The target is a SprT-like domain-containing protein from an unclassified Ascovirus, and the sequence here may be just one domain of it. The site spans several helices, a short piece of strand and a long loop, with hydrophobic patches set among charged side chains.

Target sequence: MELNLNFVKSLLAHDDEKSGQFNFRGVRKLFAESLYNYFNEAVFANKLPTVKIVWKKSLSVTAGYLDTVNSLVVLSSSVIISPSRLVETLAHEMCHVAVHYIDRRKKENHGKNWRRWTRKVTKFVPLLRITTTHDYKLQHKHVYVCSKCNYEKLLMKRMCAKKTRRICKCNGIYVKRK

Starting design, a 67-residue minibinder: MEGNRGLSDEEDREYFKRNVKRAYGFTDEQAEELADLETAEERVRFVDSHPEAQEEYEKGLEEFLKE

Structure prediction before any mutation:
Amino acid sequence: MELNLNFVKSLLAHDDEKSGQFNFRGVRKLFAESLYNYFNEAVFANKLPTVKIVWKKSLSVTAGYLDTVNSLVVLSSSVIISPSRLVETLAHEMCHVAVHYIDRRKKENHGKNWRRWTRKVTKFVPLLRITTTHDYKLQHKHVYVCSKCNYEKLLMKRMCAKKTRRICKCNGIYVKRK
Amino acid sequence: MEGNRGLSDEEDREYFKRNVKRAYGFTDEQAEELADLETAEERVRFVDSHPEAQEEYEKGLEEFLKE
């Protein structure tokens, strides 16, 4: 699919509040591949390698990451529920692809080279916000709170009713928040 | 990209404001207003309501493409 700046702007305007009004799940693979090629050409001079973009439901908090061993960009189907989240997350991960494959730097995370690439992307798409972490509202049906440390665990499924199966690593017990 | 850890937003907000000032020619006050908007749709509409911002963006993009 060929893209342009107006289409990218329209994706950014389709945020979380509009996600249920659009068949994002049916088109997200095409959008992700098209966005990768578009940004690669427009920002990275086509110097980024072909990568496989895979979707992983088990990532309930992490939006995405780069697997350099297998040349994968892994995206969370649980976190990326809207076109705006896709554009933001993919751009973030493509800056890591650039640091690894163009700059040849390891263990930089969100360092100087990564930030330089984010500036190039946002010069091209100024309304695109590329951040080191996300503050997305996450999908969950159940919230459990540790009785000792108050750590919150957000789950799609209920925890086991047996206390021995709900032990926090601090040795407190997770209790369902009403 | 990892999930929220609470207090990381201040640097990202300042970065965003600096970027939109550079790209659109916004004042400090306009960049603050833009950064305070809750949705991307609102931010798109804000920029669209300032036709001089489009001119500044196109001028900067032309320079970017020369590099």

Every structure and outcome below comes from computational prediction, and none has been measured. Each trial is compared with the working design, meaning the best one up to that point.

## Trial 1: S8A and E67D

With S8A and E67D, the design ranks about the same. Both positions lie in binder loops, and neither touches the target consistently before or after. Conservative changes away from the interface plausibly have little to disturb, and the starting design is kept.

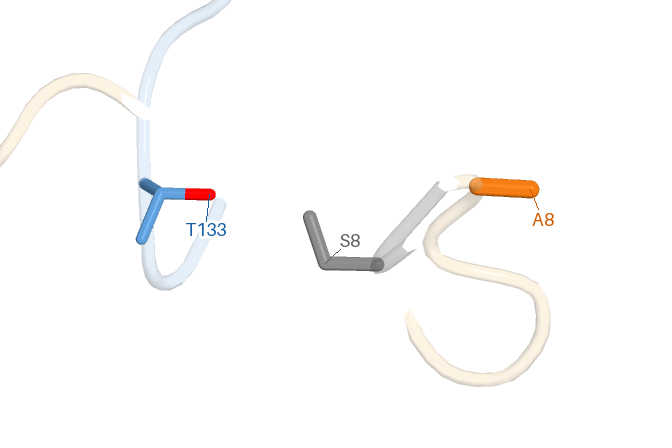
S8A near target T133, with the old side chain in gray, the new one in orange and the target's residues in blue. Throughout, dashed lines are the polar contacts of just the one model drawn; the description keeps to bonds found in a majority of the models.

## Trial 2: Y24M and D48W

Y24M plus D48W is predicted to be severely damaging. In the working design, Y24 on helix 1 rests against target P126 and L127, while D48 on helix 3 forms a salt bridge with target K9. Methionine lacks the flat ring and tryptophan lacks the charge. Either loss could matter, but the variant cannot be placed reliably on the target, so its contacts are unknown.

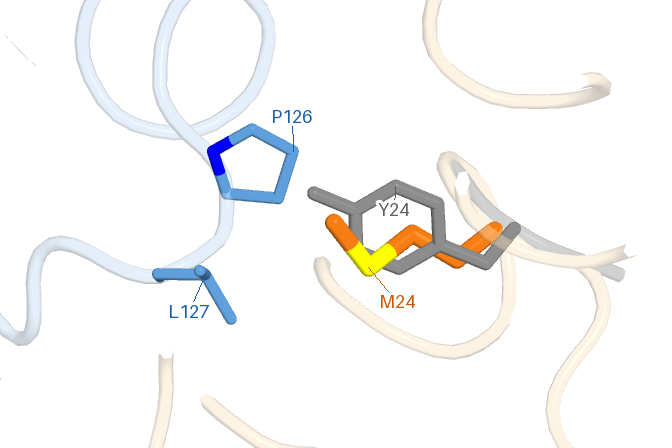
Y24M beside target P126 and L127.

## Trial 3: D12N and N19F

Combining D12N with N19F makes predicted binding much weaker. Both sit on helix 1, where D12 touches target T131 and N19 hydrogen bonds to the backbone of target T122. A phenylalanine side chain cannot make that bond and needs more room. With no trustworthy model of the complex, this is only an inference, and the charge lost at binder position 12 may contribute.

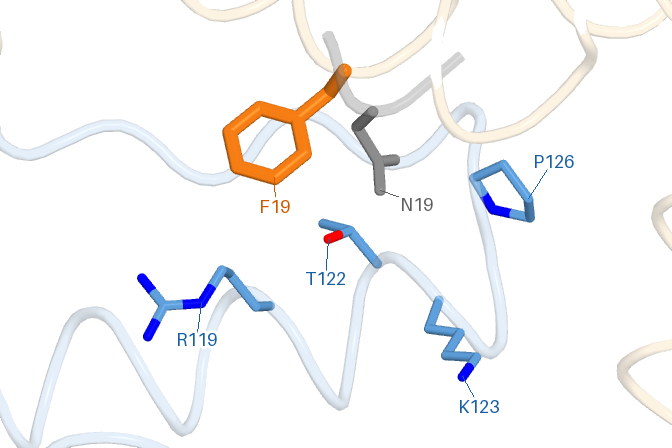
N19F, with the variant laid onto the earlier design's pose, among target R119, T122, K123 and P126.

## Trial 4: R43D and V47I

The R43D and V47I variant ranks far worse. On helix 3, R43 starts close to the similarly charged target R129, and V47 contacts target L127. Reversing the charge looks attractive on paper, yet the prediction finds no convincing binding arrangement. Aspartate is a poor helix former and isoleucine may crowd the leucine, but their effects cannot be separated.

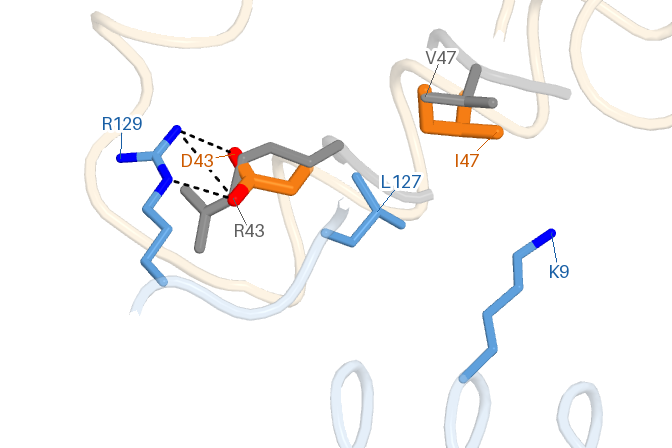
R43D and V47I with target K9, L127 and R129.

## Trial 5: D12N and Y24L

D12N, now paired with Y24L, is predicted to impair binding. The variant's placement is again uncertain. Leucine remains hydrophobic but may not cover target P126 and L127 as the tyrosine ring does. Both positions have now changed in more than one losing variant, though never alone.

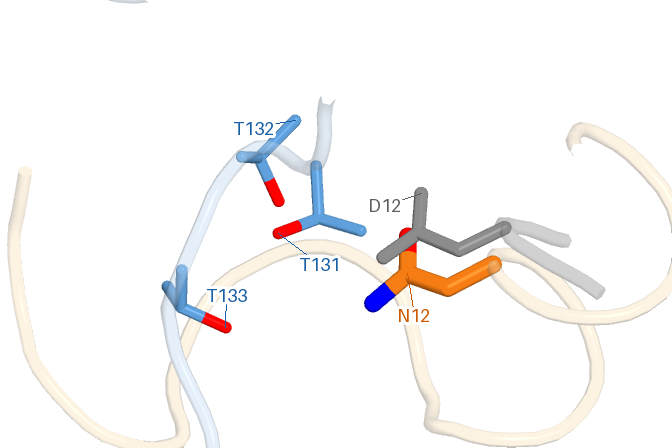
D12N near target T131, T132 and T133.

## Trial 6: E41R

E41R is predicted to stabilize the complex greatly. The original glutamate on helix 3 touches target A13 and forms a salt bridge with target K18. Arginine keeps the A13 contact, lies along target D15 and K18, and forms salt bridges with target D15 and E17. Elsewhere, binder F64 gains contact with target K120.

Because this is a single mutation, it earns the credit. The likely reason is that a long, positive side chain suits this acidic stretch, despite the nearby lysine. E41R enters the working design.

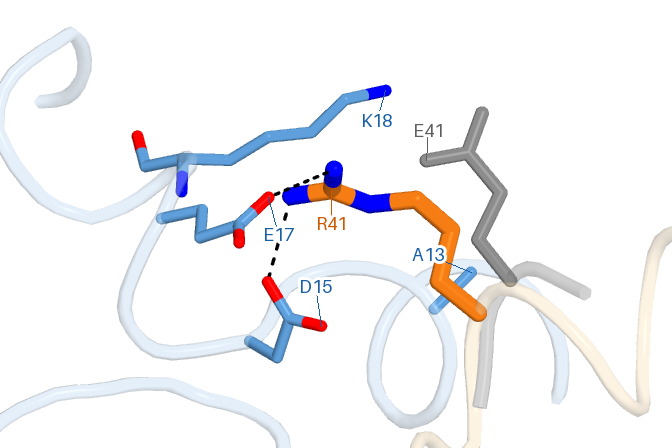
E41R with target A13, D15, E17 and K18.

## Trial 7: Y15E and A23L

Predicted binding falls sharply with Y15E and A23L, both on helix 1. Binder Y15 normally lies against target R119 and hydrogen bonds to its backbone and to target T122, while A23 touches target P126. Glutamate might pair with the arginine but cannot replace the ring, and leucine may be too large beside the proline. No dependable complex emerges to test either idea.

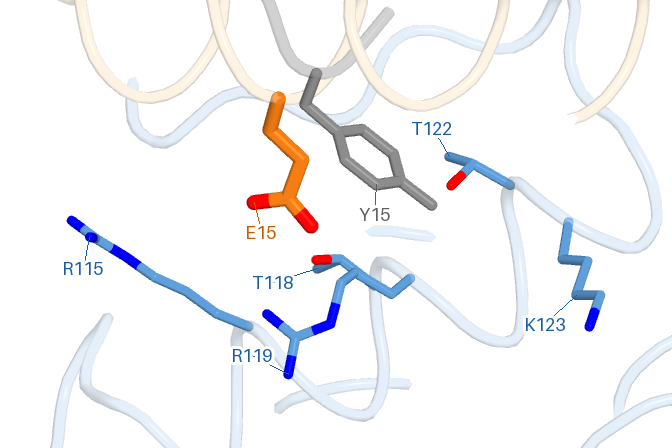
Y15E near target R115, T118, R119, T122 and K123.

## Trial 8: R41L and Y57F

Together, R41L and Y57F rank worse. Leucine still touches target A13 and D15, but the salt bridges to target D15 and E17 disappear. On helix 4, phenylalanine keeps the contacts with target L5 and P126 but has no hydroxyl to bond to the backbone of target F124. Each mutation retains some packing while giving up polar interactions, which suggests that packing alone is not enough for this pair of positions.

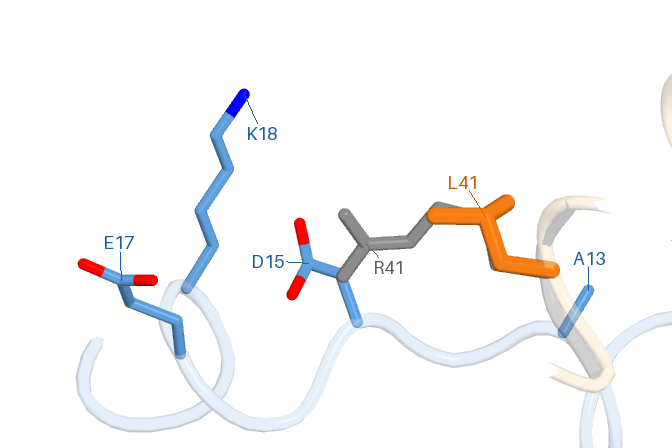
R41L with target A13, D15, E17 and K18.

## Trial 9: T39D

T39D alone is predicted to be highly damaging. The threonine, in the loop before helix 3, only grazes target D15, and the aspartate makes no lasting contact. A negative charge may be unwelcome so near the acidic patch that binder R41 uses. The interface also shifts: binder E38 comes near target D135, another like-charge pairing, and binder Y15 loses its hydrogen bond to target T122.

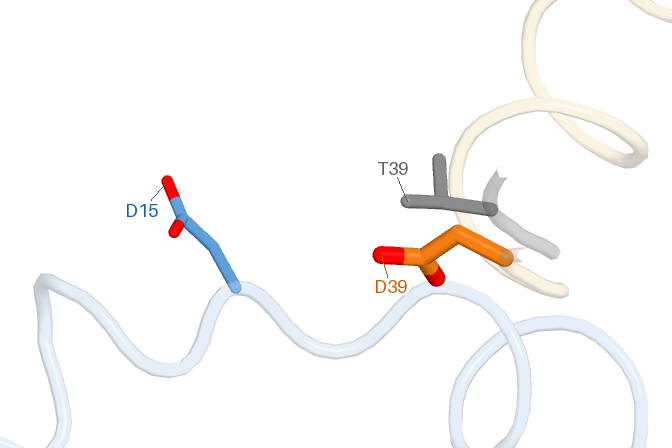
T39D beside target D15.

## Trial 10: F16I and R22L

F16I with R22L weakens predicted binding. On helix 1, F16 lies against target R129, whereas isoleucine contacts target L127 instead. R22 touches target K123, and leucine loses that contact. Binder Y15 and N19 also give up their hydrogen bonds to target T122, so the helix may be seated less well, despite a new salt bridge from binder D12 to target R129.

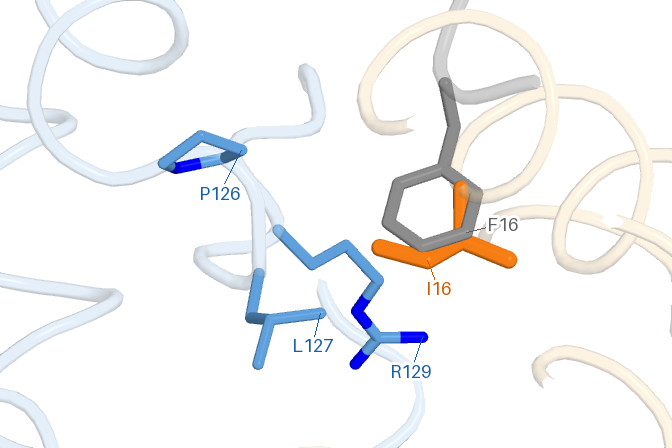
F16I with target P126, L127 and R129.

## Trial 11: L61W and F64I

Introducing L61W and F64I on helix 4 is predicted to destabilize the complex. L61 touches target L5 and F124, but tryptophan retains only F124. The F64 ring lies across target K120, K123 and F124, and isoleucine keeps none of these contacts. Both replacements are hydrophobic, so shape and reach are the likelier problem.

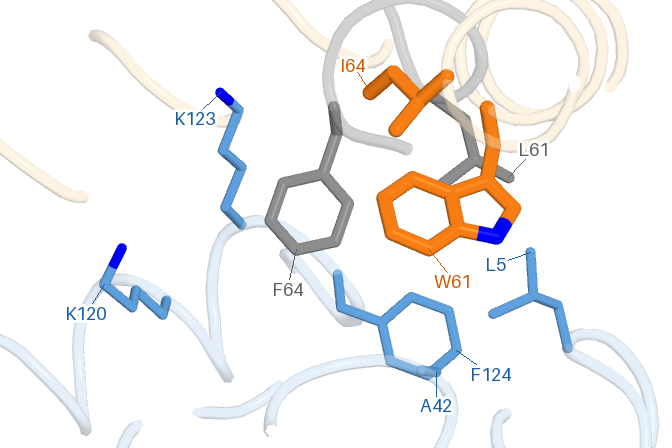
L61W and F64I with target L5, A42, K120, K123 and F124.

## Trial 12: M1Q and E2Q

M1Q and E2Q are predicted to be tolerated, with essentially no change in rank. Binder M1 nestles among target A63, T89, H92, T133, H134 and Y136, and both original residues make backbone hydrogen bonds to the target. The glutamines lose all of this.

New contacts, including a salt bridge from binder D12 to target R129, may compensate, or the tail may contribute less than it appears to. The working design keeps M1 and E2.

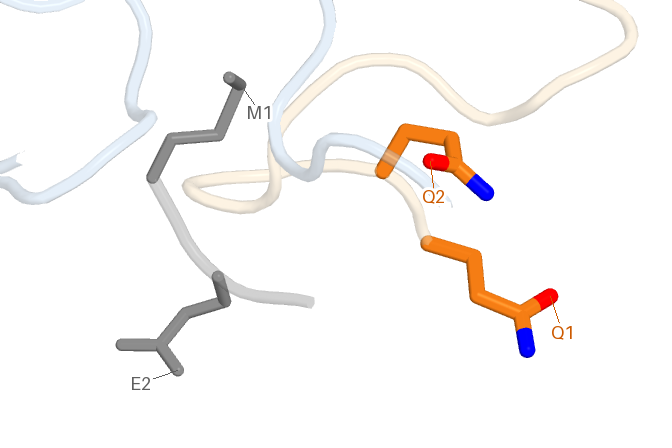
M1Q and E2Q, with the old binder laid onto the new pose and no target residue close enough to be drawn.

## Trial 13: N19L and A40L

The pair N19L and A40L ranks much worse. Binder L19 touches target T122, K123 and P126 but sacrifices the hydrogen bond to the T122 backbone. On helix 3, A40 contacts target L12, and leucine extends this to target V8 and L127.

Meanwhile, binder Y15 loses its bond to target T122, and binder R22 and A23 lose their contacts. The added bulk may displace helix 1, and new salt bridges to target R115 and R119 do not rescue the design.

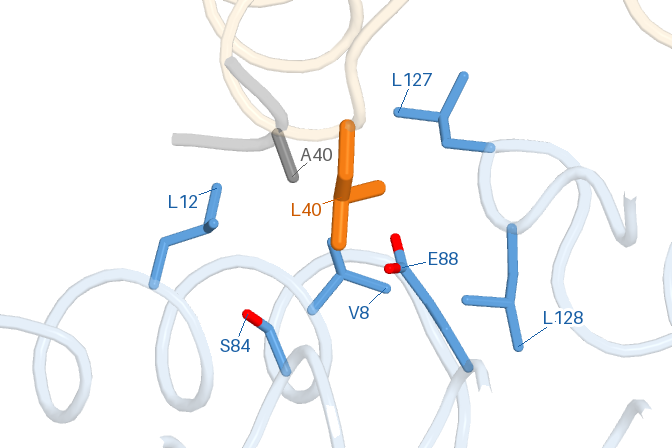
A40L among target V8, L12, S84, E88, L127 and L128.

## Trial 14: R43V and G60S

R43V with G60S is predicted to improve binding. Valine removes the positive charge near target R129 and rests against target L127, while binder V44 gains contact with target L12. Position 60, on helix 4, has no persistent target contact either way, although serine could steady the helix relative to glycine. Either mutation might be responsible, and both are carried forward.

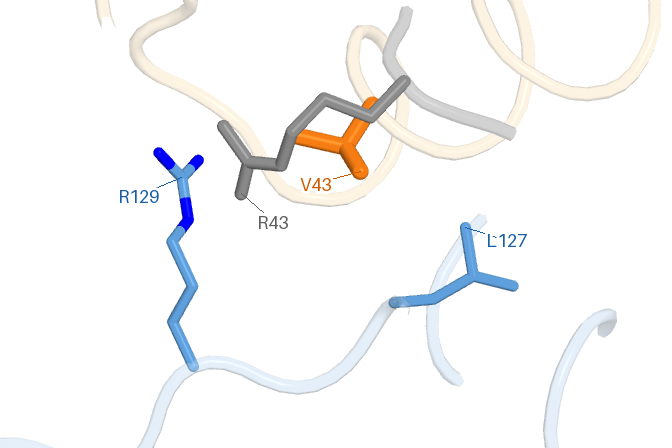
R43V with target L127 and R129.

## Trial 15: A40S and V43R

A40S together with the reversion V43R gives stronger predicted binding. Where alanine simply touches target L12, serine hydrogen bonds to its backbone with little added bulk. Arginine gives up valine's contact with target L127 and lies against target R129 despite the shared charge, and binder A35 gains a backbone hydrogen bond to R129.

The serine bond is a plausible source of the gain, though it is not isolated. The result also cautions against crediting the previous gain to charge relief alone. Both mutations are kept.

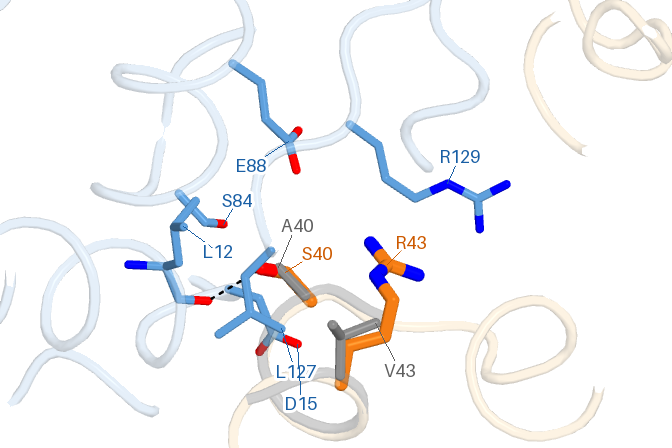
A40S and V43R with target L12, D15, S84, E88, L127 and R129.

## The final design

The best design comes from trial 15. It differs from the start by A40S, E41R and G60S, ranks far better, and has a confidently predicted interface.

Final sequence: MEGNRGLSDEEDREYFKRNVKRAYGFTDEQAEELADLETSRERVRFVDSHPEAQEEYEKSLEEFLKE

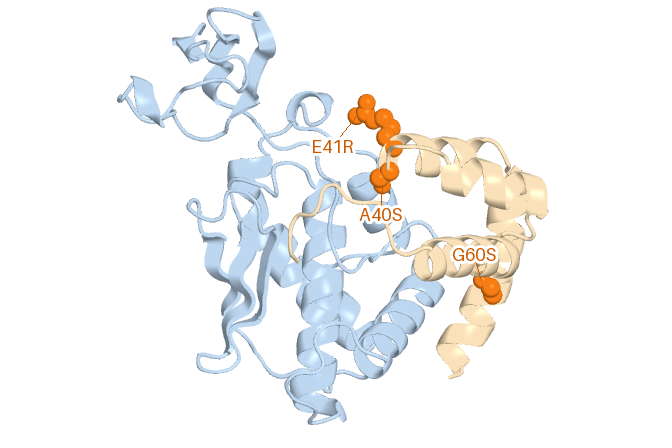
The whole final complex, with the target in pale blue, the binder in pale orange and the side chains that differ from the start as orange spheres.

## What this target wants

The predictions most clearly favor arginine at binder position 41, facing target D15, and disfavor aspartate at nearby position 39. The other preferences rest on paired mutations and are less certain. Position 40 appears to suit a small side chain that can hydrogen bond to the target L12 backbone, and position 43 accommodates arginine or valine.

Along target residues 119 to 129, the predictions favor keeping the binder's aromatic Y15, F16, Y24, Y57 and F64, with compact A23 and V47 and aliphatic L61. They also favor polar partners: binder Y15 and N19 for target T122, the Y57 hydroxyl for the target F124 backbone, and binder D48 for target K9. The binder's termini look more forgiving.

The changes to avoid are replacing those rings with nonaromatic side chains, adding bulk at close contacts, and trading hydrogen bonds or salt bridges for extra hydrophobic surface.